Client: A phenylalanine stands out at this site, on a helix near the end of an XRE-family helix-turn-helix transcriptional regulator from Bacteroidota. The binder is an antibody Fv.

The target is: MAKTIYSKRRNFLSARLIQARETAGLTQTQFAEAGIISQTELSKIENGQRRVEFLLLLDLAELYAQPIEFFIPPQE

The starting design is: VH: QVQLQESGPGLVKPSETLSLTCTVSGGSVSRGRFSWIRQPPGKGLEWIGYIVFGEITNYNPSLKSRVTISVDTAKNQFSLNLNSVTAADTAVYYCARRGLDDNSNDETATPSNVWGQGTPVTVSS VL: DIVMTQSPLSLPVTPGEPASMSCRSSQSSLSRVSKLLVDWYLQKPGQSPQLLIYLVSLRFSGVSDRFSGSGSGTNFTLKISRVEAEDVGVYYCMQGLQGLFTFGPGTKVDIK

Predicted structure:
Amino acid sequence: MAKTIYSKRRNFLSARLIQARETAGLTQTQFAEAGIISQTELSKIENGQRRVEFLLLLDLAELYAQPIEFFIPPQE
Amino acid sequence: QVQLQESGPGLVKPSETLSLTCTVSGGSVSRGRFSWIRQPPGKGLEWIGYIVFGEITNYNPSLKSRVTISVDTAKNQFSLNLNSVTAADTAVYYCARRGLDDNSNDETATPSNVWGQGTPVTVSS
Amino acid sequence: DIVMTQSPLSLPVTPGEPASMSCRSSQSSLSRVSKLLVDWYLQKPGQSPQLLIYLVSLRFSGVSDRFSGSGSGTNFTLKISRVEAEDVGVYYCMQGLQGLFTFGPGTKVDIK
């Protein structure tokens, strides 16, 4: 039960990160040119295999030109 | 493949609301970052704001109190409302989209930056 | 507010020769990420703007390799290695900061 709620929030974040990158017009390869993290690390984040540290999320939100609120799961 | 076309009245009276619509074809108004930009006669470009996913907006702080950008998904359109216009709002208005074309099925995603042809708007006293 | 400046505002060119123009952000301190959010657009006479360069130095699809972008600190440069007649128009830089975008005033490129 608690793991299911946690998994839903991670899936939400991963989906929002993909959506934000795509609306910025960036493939994962073009993202990697920014030098924040590698393409491989981004791929793991986007598919839920790696956690996103808060300071990294702030950098991604800034790069993708999205307010941080875009990535916050809705309250239950 | 995504194409954008602005439409709306070319003449608006001072103090009234300017309303423009951008029709999206060859793609969904729910996919991408859709922006309004304007260019006063003989001057440079000014970003007005954007909408993403049909609901999340960001606006130029100098215009924020007067601007609303919205989406009509049924018509595949997004719109600009600018309240209380003055002569300073006379400009060519552009809609634009930034995003990836294709559903991102691996290597087929292609970066896109498309602008409409622009629509002139005059605010006449 | 960010103010972008561009230099020169008018750039007469001769076809076949190189050209260079610059853009500067008024923000005295930019985050590492904000320093990357710089686009260059060309507006040819009578046309809508078109994207040339994004992320400071990446050429957009279909843009000639005669165009290159670079940046250092708050200063950004667009270079054309060999100017052609079709390069005439106004070149705008644009910087993103915290989800907001600001255009520079433009550099007008004309044939001499």

Consultant: That residue is Phe70. Numbering is sequential along each chain; binder residues carry VH or VL, and the others are the target's. Every structure and outcome here is a computed prediction, with no assay behind it.

Client: Would you expect VH G99Q and L100G, in CDR-H3, to destabilise the complex?

Consultant: Yes, the predicted loss is large. VH Leu100 lies against Glu22, Gly25, Leu26 and Thr27, whereas glycine keeps only the backbone hydrogen bond to Glu22. VH Gln99 reaches Glu22, apparently too little compensation.

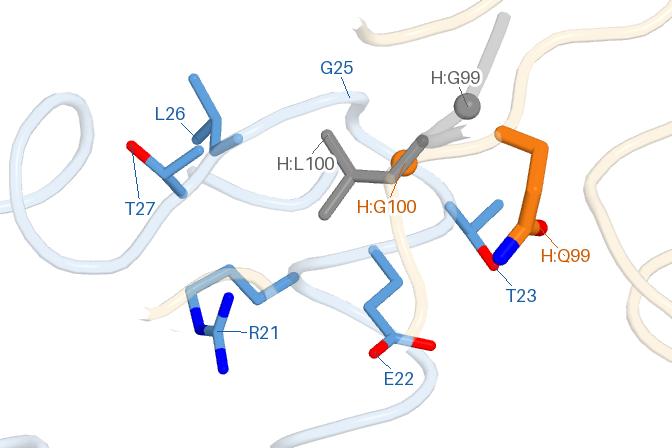
VH G99Q and L100G near Glu22 and Gly25, with old side chains gray, new ones orange and target residues blue. The close-ups each come from a single predicted structure, whose polar contacts are dashed; the text follows the consensus of the predictions, so the two can differ.

Client: True or false: VH R33S in CDR-H1 with R98L in CDR-H3 would boost affinity.

Consultant: False; predicted affinity falls sharply. VH Arg33 rests on Thr23, and VH Arg98 hydrogen-bonds to the Ala24 backbone. The variant cannot be placed reliably, so its contacts are unknown.

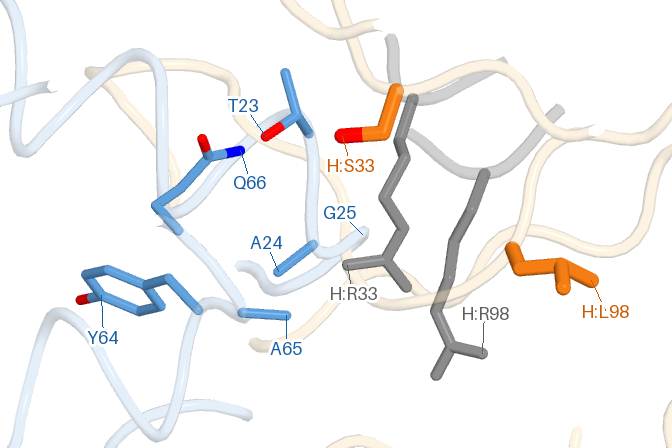
VH R33S and R98L laid onto the earlier pose, near Thr23 and Ala24.

Client: Does it bind better with VH P111V in CDR-H3 and VL L37N in CDR-L1?

Consultant: No, it is modelled as about the same. VH Val111 settles against Gly25, while VL Asn37 trades packing on Leu63 for a hydrogen bond to the Glu62 backbone, perhaps an even exchange.

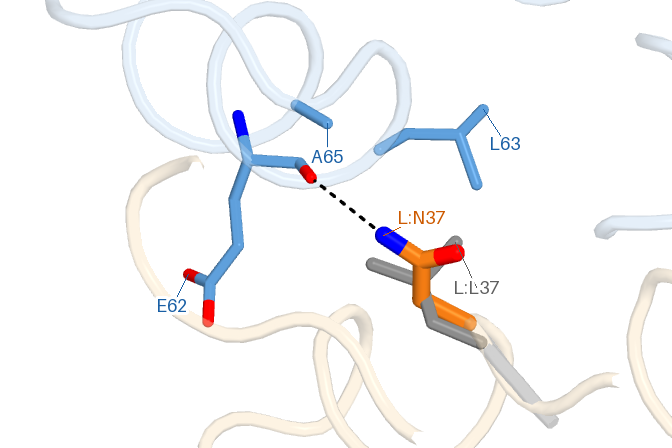
VL L37N beside Glu62 and Leu63.

Client: Would VH L100R with VL R32H, in CDR-L1, destabilise the complex?

Consultant: Yes, it is likely destabilised. VH Arg100 keeps most of leucine's contacts but stops packing on Glu22. VL His32 exchanges the Gly35 backbone and Ile36 for a hydrogen bond to Asp59. Either mutation could be responsible.

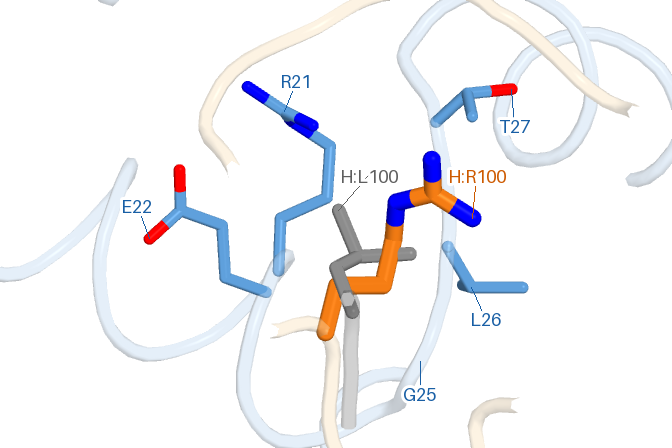
VH L100R beside Glu22, Gly25, Leu26 and Thr27.

Client: True or false: VH L100H and A109L, both in CDR-H3, would raise affinity.

Consultant: False; computed affinity drops steeply. Both new side chains gather on Glu22, which loses its salt bridge to VH Arg31. VH His100 also abandons Gly25 through Thr27, a loop that seems to suit leucine's compact, nonpolar shape.

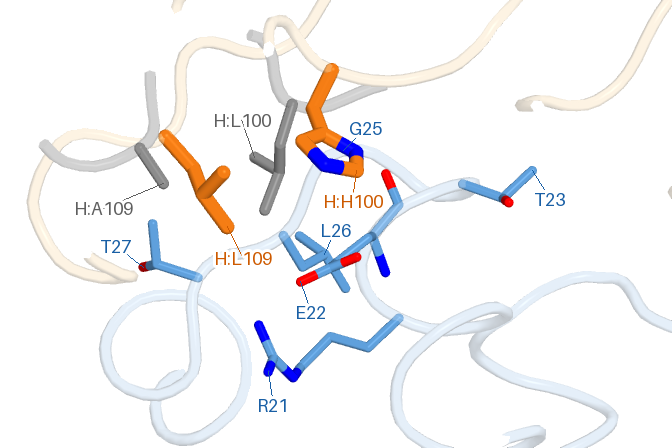
VH L100H and A109L around Glu22 and Gly25.

Client: Does it bind better with VH D106P in CDR-H3 and framework VL Y54R?

Consultant: Yes, predicted binding improves, making this the incumbent. VH Pro106 packs on Gln28 and forms a backbone hydrogen bond with it, where aspartate had no steady contact. VL Arg54 stays on Leu26 but swaps tyrosine's hydrogen bond to Gln30 for the Ala24 and Gly25 backbone. Arginine suits carbonyls at a helix end, though this round cannot divide the credit.

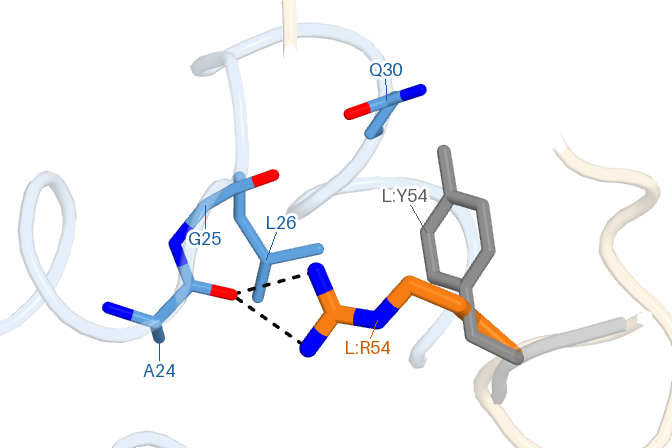
VL Y54R among Ala24, Gly25, Leu26 and Gln30.

Client: Would you expect VH F53L in CDR-H2 and VL Q98S in CDR-L3 to destabilise it?

Consultant: No, the complex is likely stabilised, and both carry forward. VH Leu53 retains Gln19 and Phe70 while leaving Thr23 for Arg16; a branched side chain may fit better between these helices. VL Ser98 only grazes Glu62, and VH Tyr50 gains a hydrogen bond to Gln66.

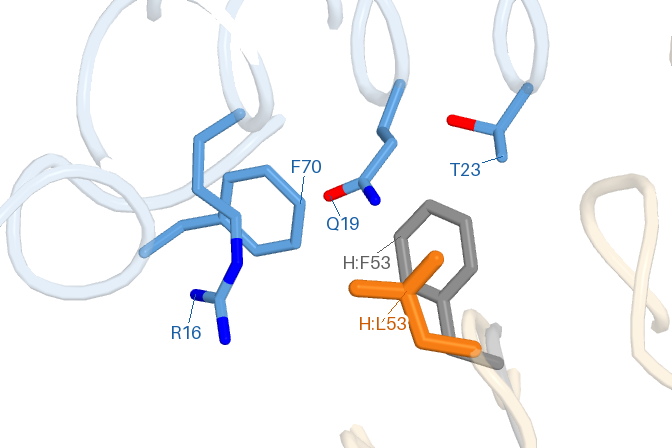
VH F53L among Arg16, Gln19, Thr23 and Phe70.

Client: True or false: VH Y50F and I56W, in CDR-H2, would boost affinity.

Consultant: True, predicted affinity rises, giving a new incumbent. VH Ile56 touches just Phe70, whereas tryptophan spans Pro67, Glu69 and Phe70. VH Phe50 forfeits hydrogen bonds to the Ala65 backbone and Gln66, while VH Arg33 gains one to the Tyr64 backbone. The broad ring's coverage plausibly outweighs the loss.

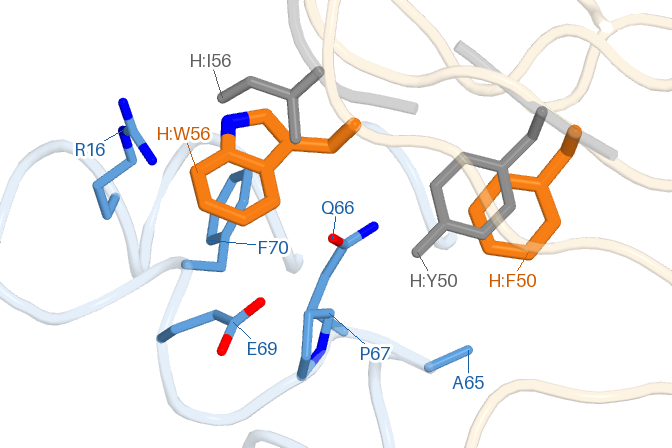
VH Y50F and I56W near Ala65, Gln66, Pro67 and Phe70.

Client: Does it bind better with VL S31G in CDR-L1 and the reversion VL R54Y?

Consultant: No, the prediction is about level, so the incumbent stays. VL Gly31 loses serine's hydrogen bond to Glu62. VL Tyr54 keeps Leu26 and trades the backbone bonds for Gln30, suggesting that either arrangement serves.

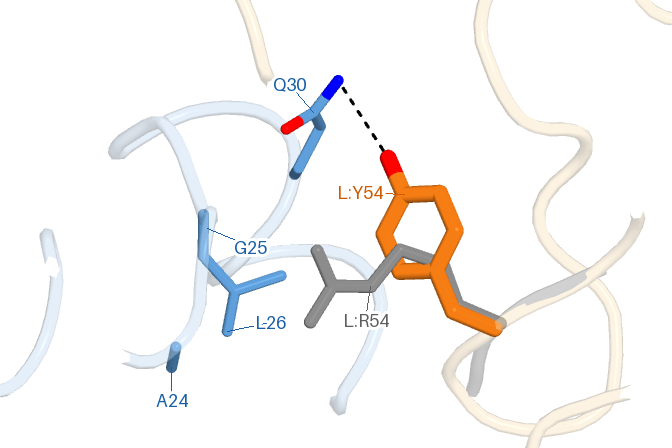
VL R54Y near Ala24, Gly25, Leu26 and Gln30.

Client: Would VH R31K, in CDR-H1, with VL S31G destabilise the complex?

Consultant: No, stability likely stays about the same. The salt bridge to Glu22 and serine's hydrogen bond to Glu62 both disappear. Such polar contacts may add little when water competes for them.

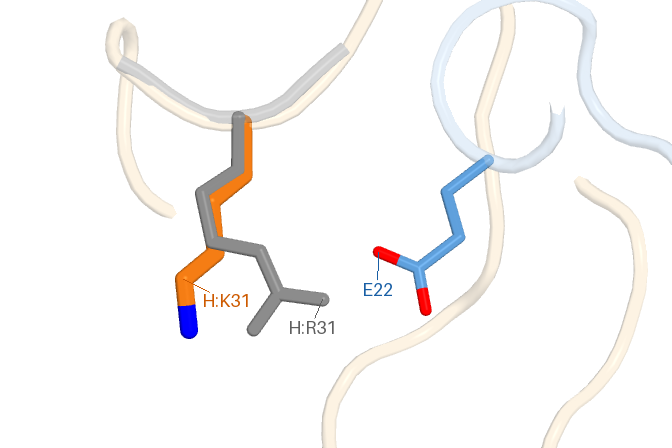
VH R31K beside Glu22.

Client: True or false: VH R33K and G99N would increase affinity.

Consultant: False; modelled affinity goes down. VH Lys33 keeps the charge but loses the Tyr64 backbone bond and only brushes Thr23, so arginine's reach may matter. VH Asn99 adds no firm contact.

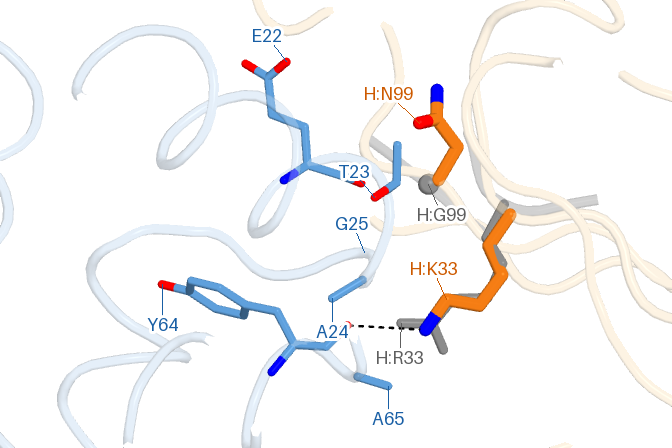
VH R33K and G99N near Glu22, Thr23 and Tyr64.

Client: Does it bind better with VH L53E and VL G99Y, in CDR-L3?

Consultant: No, predicted binding is worse. VH Glu53 hydrogen-bonds to Gln19 and Thr23 but leaves Arg16 and Phe70. VL Tyr99 spreads over Ala61, Glu62 and Ala65 through Pro67, where glycine scarcely reaches. VH Val52 also loses Phe70, and that uncovered ring may cost more than the additions repay.

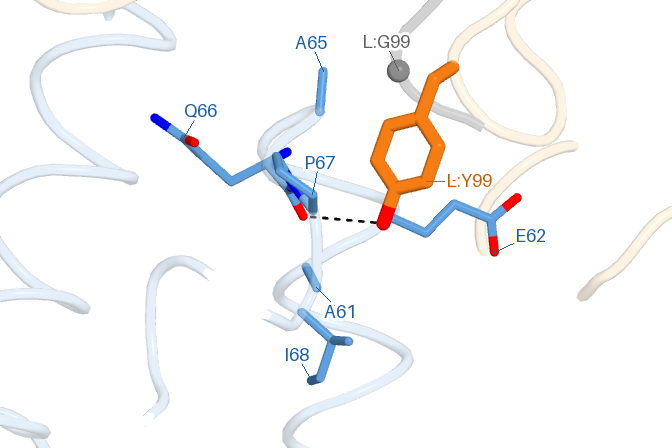
VL G99Y against Ala61, Glu62, Ala65, Gln66 and Pro67.

Client: Would you expect VH R33S with V52P, in CDR-H2, to destabilise it?

Consultant: Yes, it is likely destabilised. VH Ser33 is too short to hold Thr23 and Tyr64, and VH Pro52 meets Gln66 instead of valine's Thr23 and Phe70. Both losses could contribute.

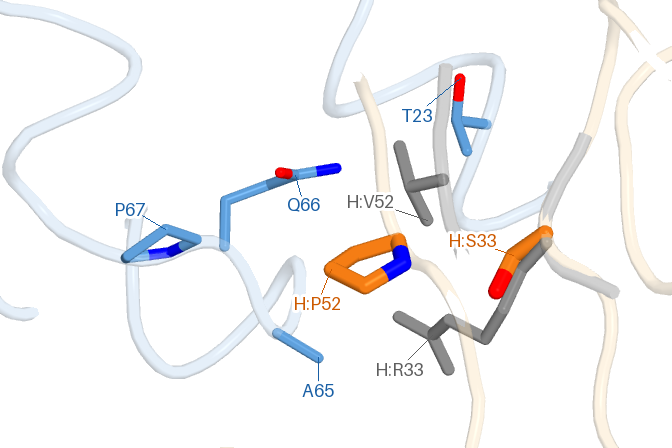
VH R33S and V52P near Thr23 and Gln66, with the old binder laid onto the new pose.

Client: True or false: VL R54D and G99E would boost affinity.

Consultant: False; expected affinity declines. VL Asp54 cannot donate to the backbone carbonyls and nearly loses Leu26, which arginine and tyrosine both cover. VL Glu99 contacts Ala65 through Pro67, but adds negative charge near an already acidic surface.

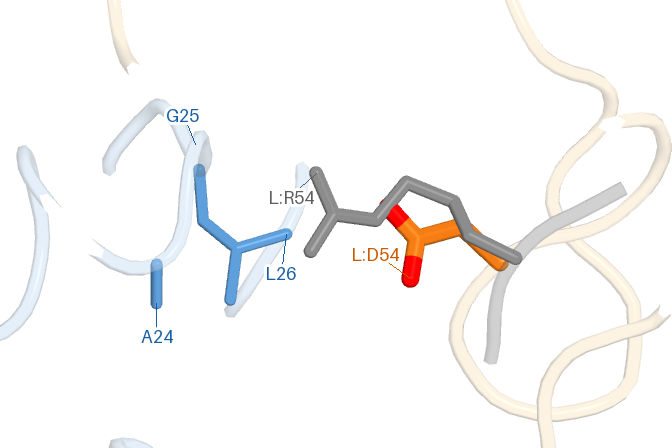
VL R54D beside Ala24, Gly25 and Leu26.

Client: Does it bind better with VH G99R and P111D?

Consultant: No, it is predicted to be far worse. VH Arg99 forms a salt bridge with Glu22, but VH Arg31 loses its own. VH Asp111 shifts from proline's Thr27 to Gly25, and VH Arg98 leaves Ala24. CDR-H3 may need glycine and proline to hold its shape.

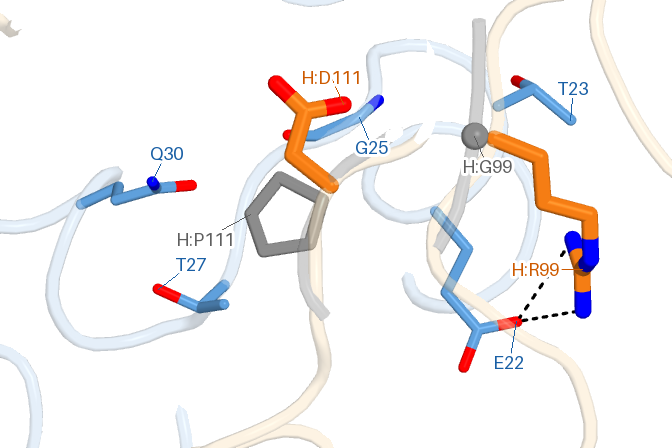
VH G99R and P111D near Glu22, Gly25 and Thr27.

Client: Would VL R32S with R54Y destabilise the complex?

Consultant: No, computed stability is about unchanged. VL Ser32 drops the salt bridge that arginine makes to Asp59 in the incumbent, and VL Tyr54 again holds Leu26 and Gln30. That bridge looks dispensable.

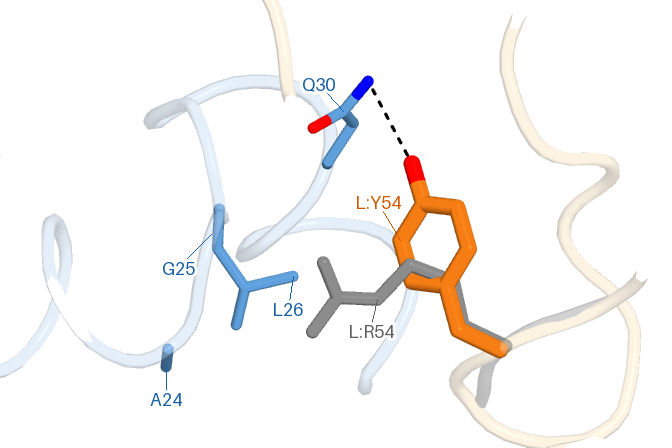
VL R54Y alongside Ala24, Gly25, Leu26 and Gln30.

Client: Which design comes out best?

Consultant: The incumbent from round eight, with VH Y50F, F53L, I56W and D106P plus VL Y54R and Q98S. Its predicted binding is far better than the start's, with a confidently modelled interface. The Gln28 contact does not persist, leaving the role of VH Pro106 uncertain.

Its sequence is: VH: QVQLQESGPGLVKPSETLSLTCTVSGGSVSRGRFSWIRQPPGKGLEWIGFIVLGEWTNYNPSLKSRVTISVDTAKNQFSLNLNSVTAADTAVYYCARRGLDDNSNPETATPSNVWGQGTPVTVSS VL: DIVMTQSPLSLPVTPGEPASMSCRSSQSSLSRVSKLLVDWYLQKPGQSPQLLIRLVSLRFSGVSDRFSGSGSGTNFTLKISRVEAEDVGVYYCMQGLSGLFTFGPGTKVDIK

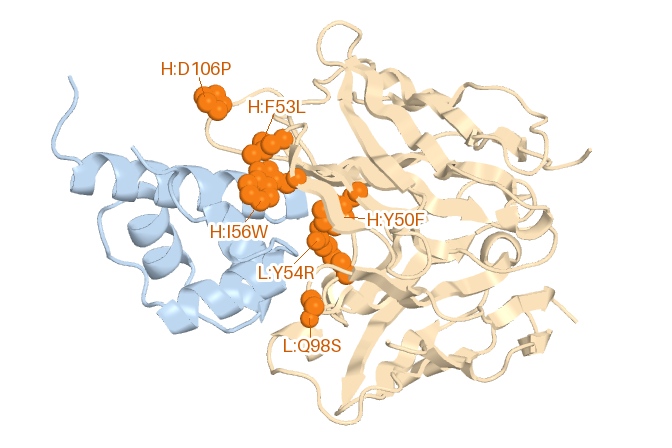
The whole final complex, with the target pale blue, the binder pale orange and side chains that differ from the start as orange spheres.

Client: What does this target want from a binder?

Consultant: The predictions favor nonpolar cover around Phe70, from VH Val52, Leu53 and Trp56, and VH Leu100 along Glu22 through Thr27. They favor VH Arg33 between Thr23 and Tyr64, VH Arg98 on Ala24, and arginine or tyrosine at VL 54 over Leu26. The polar contacts of VH Arg31, VL Ser31 and VL Arg32 appear optional.

They argue against replacing glycine at VH 99 or VL 99, and against acids at VH 53, VH 111 or VL 54. Since mutations come in pairs, each preference for a single position remains an inference.